# A nanobody against an L7Ae family protein

A single tryptophan, the only one in the target, sits in a helix near the C-terminus, among hydrophobic and charged neighbours. This helix and the adjoining strand and loop form much of the site considered here. The target is a ribosomal protein L7Ae family protein from Candidatus Cloacimonadota, possibly just one domain of it, and the binder is a 115-residue nanobody.

Target sequence: MNPKILTLMQFARKAGKLVSGFNACERAIDKKDIFLLILALDSSERTREKMKKMAANSGISTSVIETGSQAEISSALGLPLTGVFGIKDKNFAGKIMEYWLSDTERRRH

Starting nanobody: EVQLVESGGGLVQTGDSLRLSCAASGSGFRSLALAWFRQAPGKQRELVARVIVADMTQYADFAKVRFTISRDTAKQTVYLQMSSLRPEDTAVYYCAVYYGSSTYWGQGTQVTVSS

Modelled complex:
């Protein structure tokens, strides 16, 4: 996982702009508060597909990326183990997305 | 599965405008990150513009003033409006869509700008 993404998630949490866990993210999506969902790659396929469907149906431009592991992300944030995270601020979400897109584009090999 | 079809390229004169289009198939178009890239002969593919979260946009330095990326969710289409075209803008222009952990690319559309 890109350490710059982890660092930005830590800053988002400190600013009160990160939600974690399936139920909290579900509620935040319903309120149109989530600009970016981050799903751990070792989250169940059922969980990942459900969150992607919710983002697609949110009525706003909620983006979804899949990266990292539950342990890696939860430990870095000082949170109980979970695979679902939401970013409530468009500037944090945009910067995270920049790093993720840059990495994904380089992985064409 | 995501399929992309670019159109709108062609041969134009220096100073002209063109609008490139990319039709995307699939659900969830509003939640996708979208981009235009270009590749001139003998050069590496380079970013032109992106639409990312919350319709935030990013532009390469050469595109900031002359090009505008936009999308029409109802038509599932992303656009690149190009103005004040120059011979150095001659390239194949590619649409890209980011979905899951993958990037999907169109086949490209040729833009040729004559002196």
């Amino acid at each position: 996982m890109n350490p710059k993404i982890l660092t930005l998630m830590q800053f988002a949490r400190k600013a009160g702009k990160l939600v974690s866990g399936f139920n909290a993210c579900e509620r935040a999506i319903d309120k149109k508060d989530i600009f970016l969902l981050i799903l751990a790659l070792d989250s169940s396929e059922r969980t990942r597909e459900k969150m992607k469907k919710m983002a697609a149906n949110s009525g706003i431009s909620t983006s979804v990326i899949e990266t990292g592991s539950q342990a890696e992300i939860s430990s870095a944030l000082g949170l109980p183990l979970t695979g679902v995270f939401g970013i409530k601020d468009k500037n944090f979400a945009g910067k995270i997305m920049e790093y993720w897109l840059s990495d994904t584009e380089r992985r064409r090999h | 599965e995501v399929q992309l079809v670019e159109s709108g390229g062609g041969l134009v004169q220096t100073g002209d405008s063109l609008r490139l289009s990319c039709a995307a198939s699939g659900s969830g178009f509003r939640s996708l990150a979208l981009a235009w890239f270009r590749q001139a002969p003998g050069k590496q593919r380079e970013l032109v513009a992106r639409v990312i979260v919350a319709d935030m946009t990013q532009y390469a330095d050469f595109a900031k003033v002359r090009f505008t990326i936009s999308r029409d969710t109802a038509k599932q289409t992303v656009y690149l409006q190009m103005s004040s075209l120059r011979p150095e803008d001659t390239a194949v222009y590619y649409c890209a869509v980011y979905y899951g952990s993958s990037t999907y690319w169109g086949q490209g559309t040729q833009v040729t700008v004559s002196s």

All structures and effects on binding here are computed, not measured. Numbering runs sequentially along each chain rather than following an antibody scheme. Substitutions are always in the binder, and each candidate is built on the running best and compared with it.

## G28N/D55F

With G28N/D55F, predicted affinity is lower, and the starting design remains the running best. In CDR1, N28 rests against target A56, which glycine only grazed. In CDR2, D55 merely brushed target S61, whereas F55 lies against target F35 and K90. However, binder A54 loses target F35 and binder M56 loses target K90, so the new ring may simply displace its neighbours.

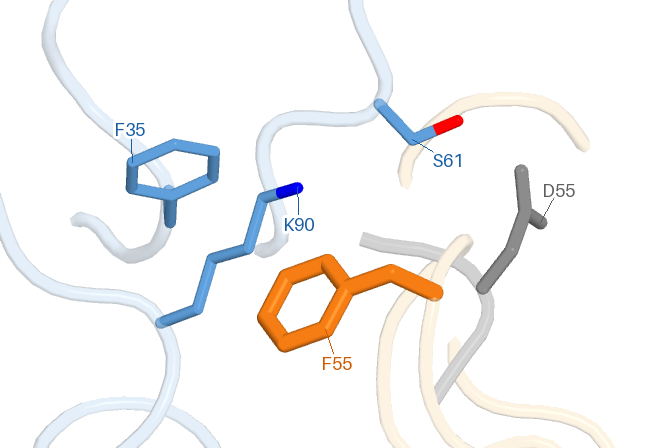
D55F beside target F35, S61 and K90, with the old side chain gray, the new one orange and target residues blue. Only one of the repeated predictions is pictured each time, with dashes for its possible hydrogen bonds; the text goes by what most predictions agree on, which may be fewer bonds.

## G28V/V53E

G28V/V53E leaves predicted affinity about the same and is not kept. V28 has no stable partner. In CDR2, V53 sat against a hydrophobic patch of target L36, A93 and M97, while the charged E53 meets target K90 instead. The binder shifts, bringing its L32 against target S63 and M97 but breaking the hydrogen bond from its Y98 to target E105. These and other exchanges may cancel.

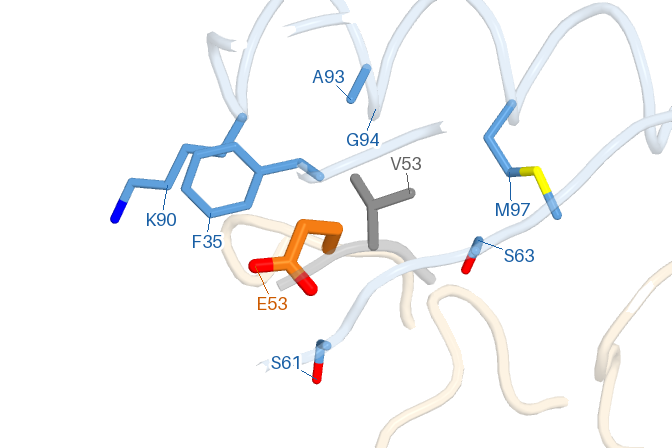
V53E with target F35, K90, A93 and M97.

## V53I

V53I performs on a par with the running best in silico, so valine stays. The larger isoleucine keeps target A93 and M97 and trades target L36 for F35, while binder A54 loses target F35 and K90. The extra carbon seems only to redistribute the packing.

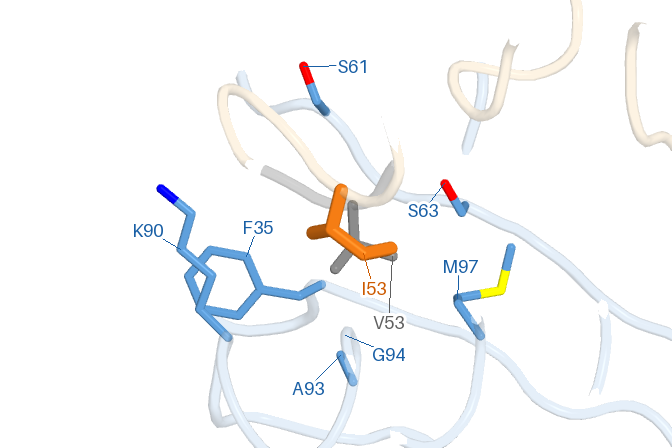
V53I with target F35, A93 and M97.

## R50S/Y98D/S101L/T103D

Predicted affinity is far lower for R50S/Y98D/S101L/T103D, which is discarded. Binder R50 in CDR2 and Y98 in CDR3 both lay against target L101 and held target E105, through a salt bridge and a hydrogen bond respectively. Binder S101 and T103 were peripheral. The candidate cannot be placed reliably. Removing both partners of that glutamate and adding acids nearby is a plausible cause, though no substitution is isolated.

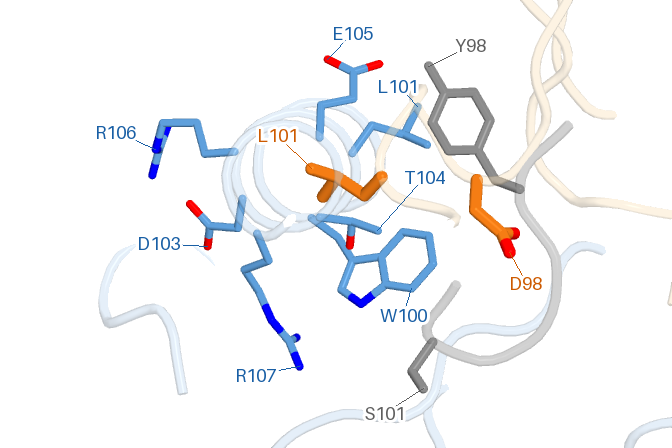
Y98D and S101L laid onto the earlier design's pose, with target W100, L101, T104 and E105.

## Y98F/G100A

Y98F/G100A brings no clear change in predicted affinity and is set aside. F98 gives up the hydrogen bond to target E105, but its ring touches target W100 and T104 as well as L101 and E105. Binder G100 hardly reached the target, whereas A100 forms a backbone hydrogen bond with target V64 and leans on target E66. The contacts do not explain why these additions yield no gain.

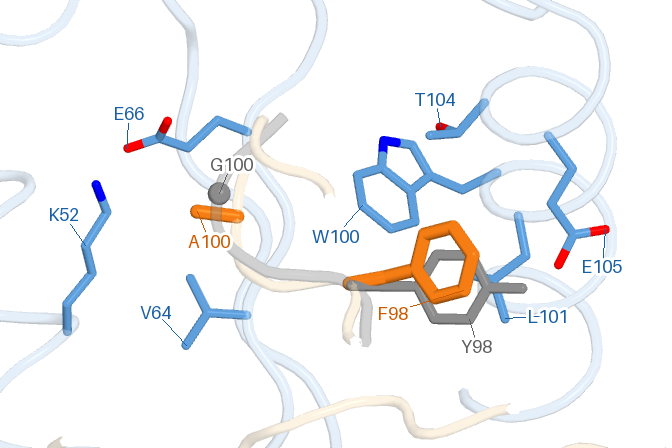
Y98F and G100A with target V64, E66, W100, L101 and E105.

## I52L

The I52L candidate underperforms in silico, so isoleucine is retained. I52, in CDR2, lay against G94 and M97 of the target helix, and with leucine the binding geometry becomes uncertain. The two side chains are isomers, which suggests that branching matters here as well as hydrophobicity.

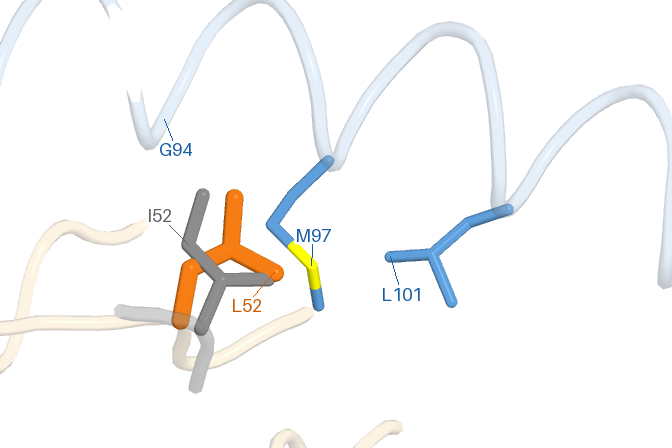
I52L with target G94, M97 and L101.

## Y98N

Y98N lowers predicted affinity and is dropped. Tyrosine covered target L101 and hydrogen-bonded to target E105, but the asparagine version has no dependable modelled position. Asparagine can donate hydrogen bonds, yet it is short and polar, so the missing aromatic surface is the likely problem.

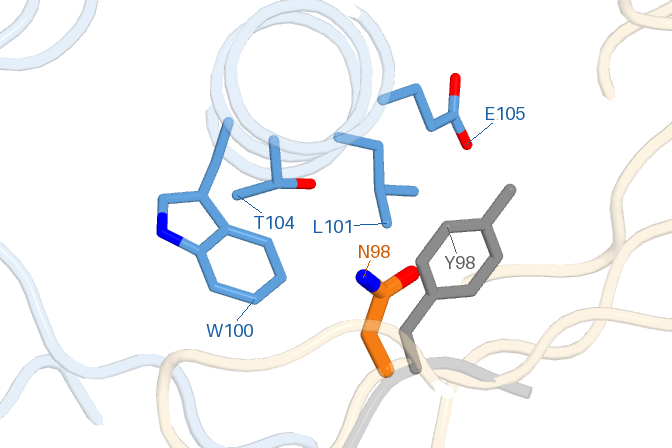
Y98N with target W100, L101, T104 and E105.

## G28N/S31R/D55E/S102P

G28N/S31R/D55E/S102P underperforms by a wide margin in silico, leaving the starting design in place. Of the replaced residues, only S31 in CDR1 had a firm contact, a hydrogen bond from its backbone to target S63. No trustworthy arrangement emerges for the candidate. Arginine might crowd the target loop, or proline might distort CDR3, but the effects cannot be separated.

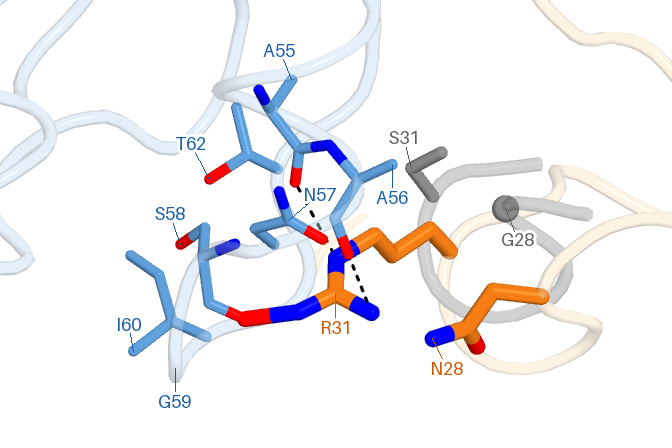
S31R and G28N with target A55, A56, I60 and T62.

## S31N/L32W

Predicted affinity is higher with S31N/L32W, which becomes the running best. In place of the bond to target S63, N31 nestles against target T62 and hydrogen-bonds to its backbone. Neither leucine nor tryptophan at binder position 32 has a steady target partner.

Elsewhere, the backbone of binder R30 bonds to target S61, and binder Y99 bonds to the backbone of target K52 and meets target V64. Binder M56 loses target K90. CDR1 and CDR3 appear better seated, although either substitution could be responsible.

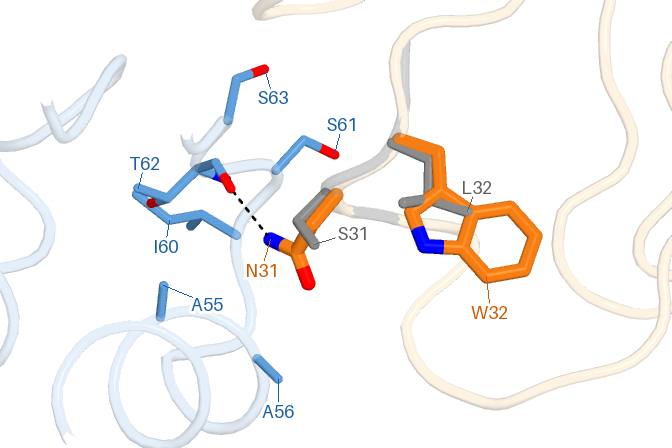
S31N and L32W with target I60, S61, T62 and S63.

## Y98F

On its own, Y98F outperforms the running best in silico and is carried forward. In this background, tyrosine already touches target W100, L101, T104 and E105. Phenylalanine keeps all of them and loses only the hydrogen bond to E105.

Together with Y98N, this suggests that the ring is what counts, and that the hydroxyl may not repay the cost of leaving water. Y98F/G100A was neutral earlier, so context seems to matter.

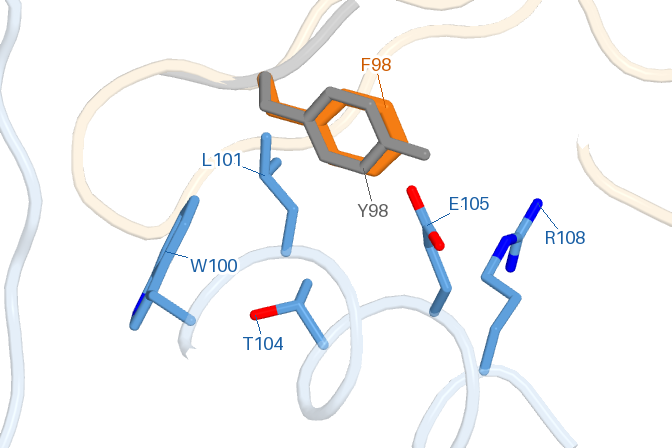
Y98F with target W100, L101, T104 and E105.

## M56I/S101K

For M56I/S101K, predicted affinity is essentially unchanged, and the pair is not adopted. Binder residue 56 moves from target G94 to K90. Binder S101 had been hydrogen-bonding to target E66. K101 still touches that glutamate but loses the bond and brings its positive charge near target R48, which may offset any attraction.

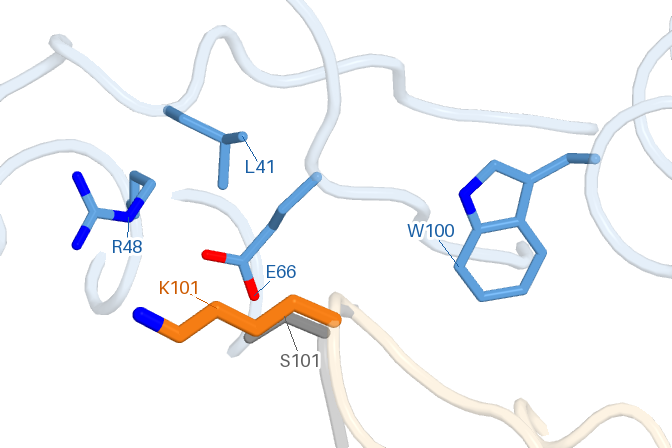
S101K with target L41, R48, E66 and W100.

## G28A/N31S/G100A/S101K

G28A/N31S/G100A/S101K raises predicted affinity and takes over as the running best. A28 only skims target A56. The restored S31 keeps the hydrogen bond to the backbone of target T62 but gives up asparagine's bonds to target A55 and I60, and binder R30 loses its packing along the target loop.

Like the glycine it replaces, A100 pairs its backbone with target V64 and E66, and it now also presses against E66. K101 again lies near target R48. Alanine may stiffen the strand pairing, but the contacts mostly show losses and do not identify the source of the gain.

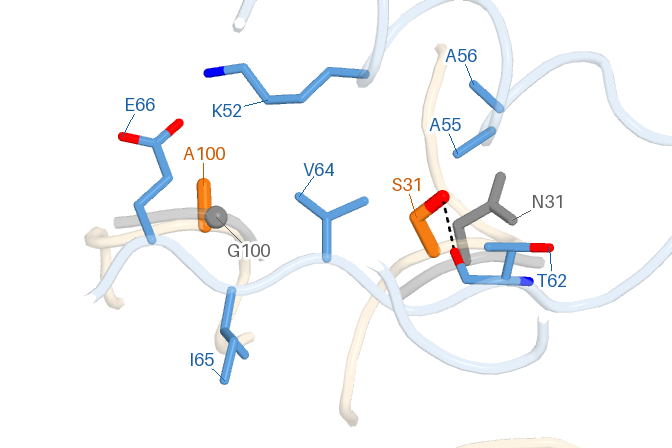
N31S and G100A with target A55, T62, V64 and E66.

## W32Y

W32Y outperforms in silico and becomes the running best. Neither aromatic side chain holds a steady contact with the target, but binder R30 regains target I60. The benefit is probably indirect, perhaps through the way residue 32 supports CDR1.

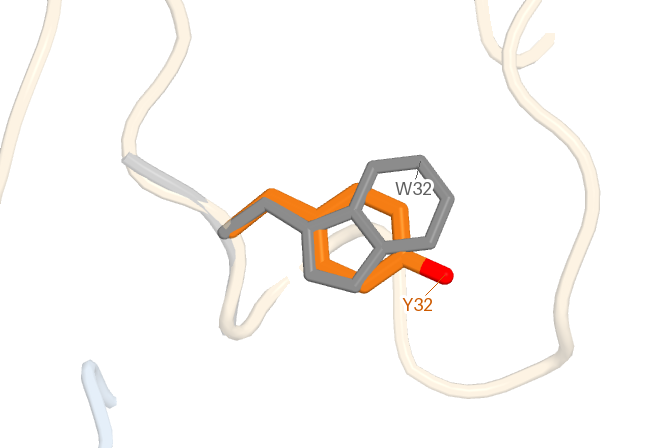
W32Y, with no target residue close enough to be drawn.

## R30K

Predicted affinity holds level with R30K, and arginine stays. R30 lay against target G59 and I60, whereas lysine makes only glancing contacts along that loop and with target A56. This packing seems to contribute little, at least while the positive charge is preserved.

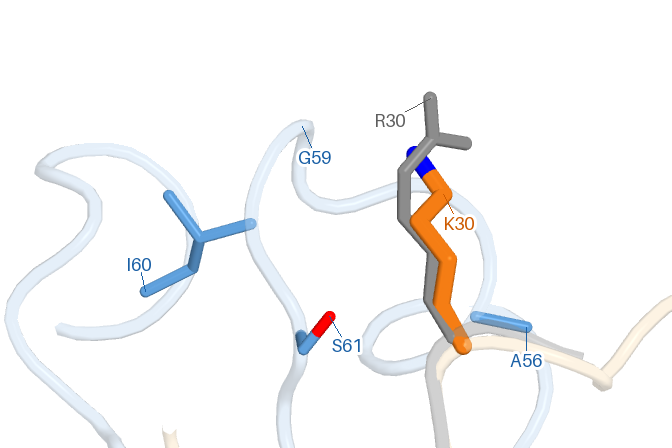
R30K with target A56, G59, I60 and S61.

## S27F

S27F gives a much lower predicted affinity and is not retained. S27, in CDR1, only grazed target A56, and phenylalanine finds no lasting partner. The contacts do not account for so large a drop, though a bulky ring could disturb the loop's shape.

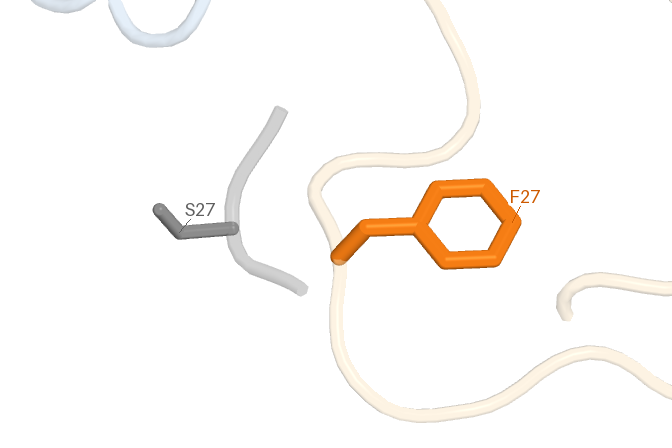
S27F, with no target residue near enough to be drawn.

## Y99K

The Y99K candidate underperforms heavily in silico, so tyrosine remains. Y99, in CDR3, lay against target K52 and V64, and the lysine version cannot be positioned with confidence. The substitution removes a broad ring and would put a positive charge beside a target lysine, and both probably hurt.

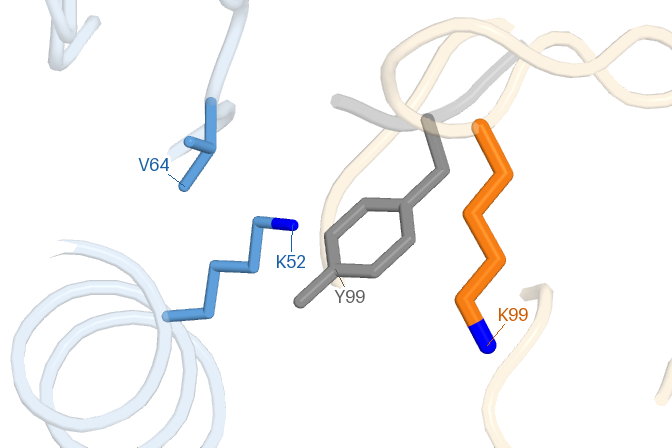
Y99K with target K52 and V64.

## What this target wants from a binder

The best design overall is the one reached with W32Y. It differs from the start by G28A/L32Y/Y98F/G100A/S101K, with far higher predicted affinity and a confidently modelled interface.

Final nanobody: EVQLVESGGGLVQTGDSLRLSCAASGSAFRSYALAWFRQAPGKQRELVARVIVADMTQYADFAKVRFTISRDTAKQTVYLQMSSLRPEDTAVYYCAVFYAKSTYWGQGTQVTVSS

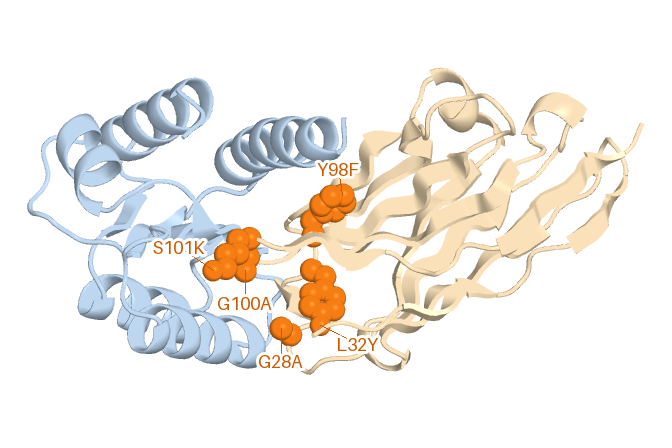
The whole final complex, with the target pale blue, the binder pale orange and the side chains that differ from the start as orange spheres.

The predictions favor aromatic residues at binder positions 98 and 99: phenylalanine against target W100, L101, T104 and E105, and tyrosine against target K52 and V64. Beside them, a small residue at binder position 100 accompanies backbone pairing with the target strand.

In CDR2, the favored design keeps R50 in a salt bridge with target E105, Q58 bonded to target E98, and V53 on target A93 and M97, although neither R50 nor Q58 is tested alone. Isoleucine is preferred to leucine at binder position 52, even though it is not among the final contacts. In CDR1, serine or asparagine at 31 can bond to the backbone of target T62, and tyrosine is favored over tryptophan at 32 without steadily touching the target.

The predictions argue against a short polar residue at binder position 98, lysine at 99 and a bulky ring at 27. They give little reason to add contacts that merely displace those of a neighbour.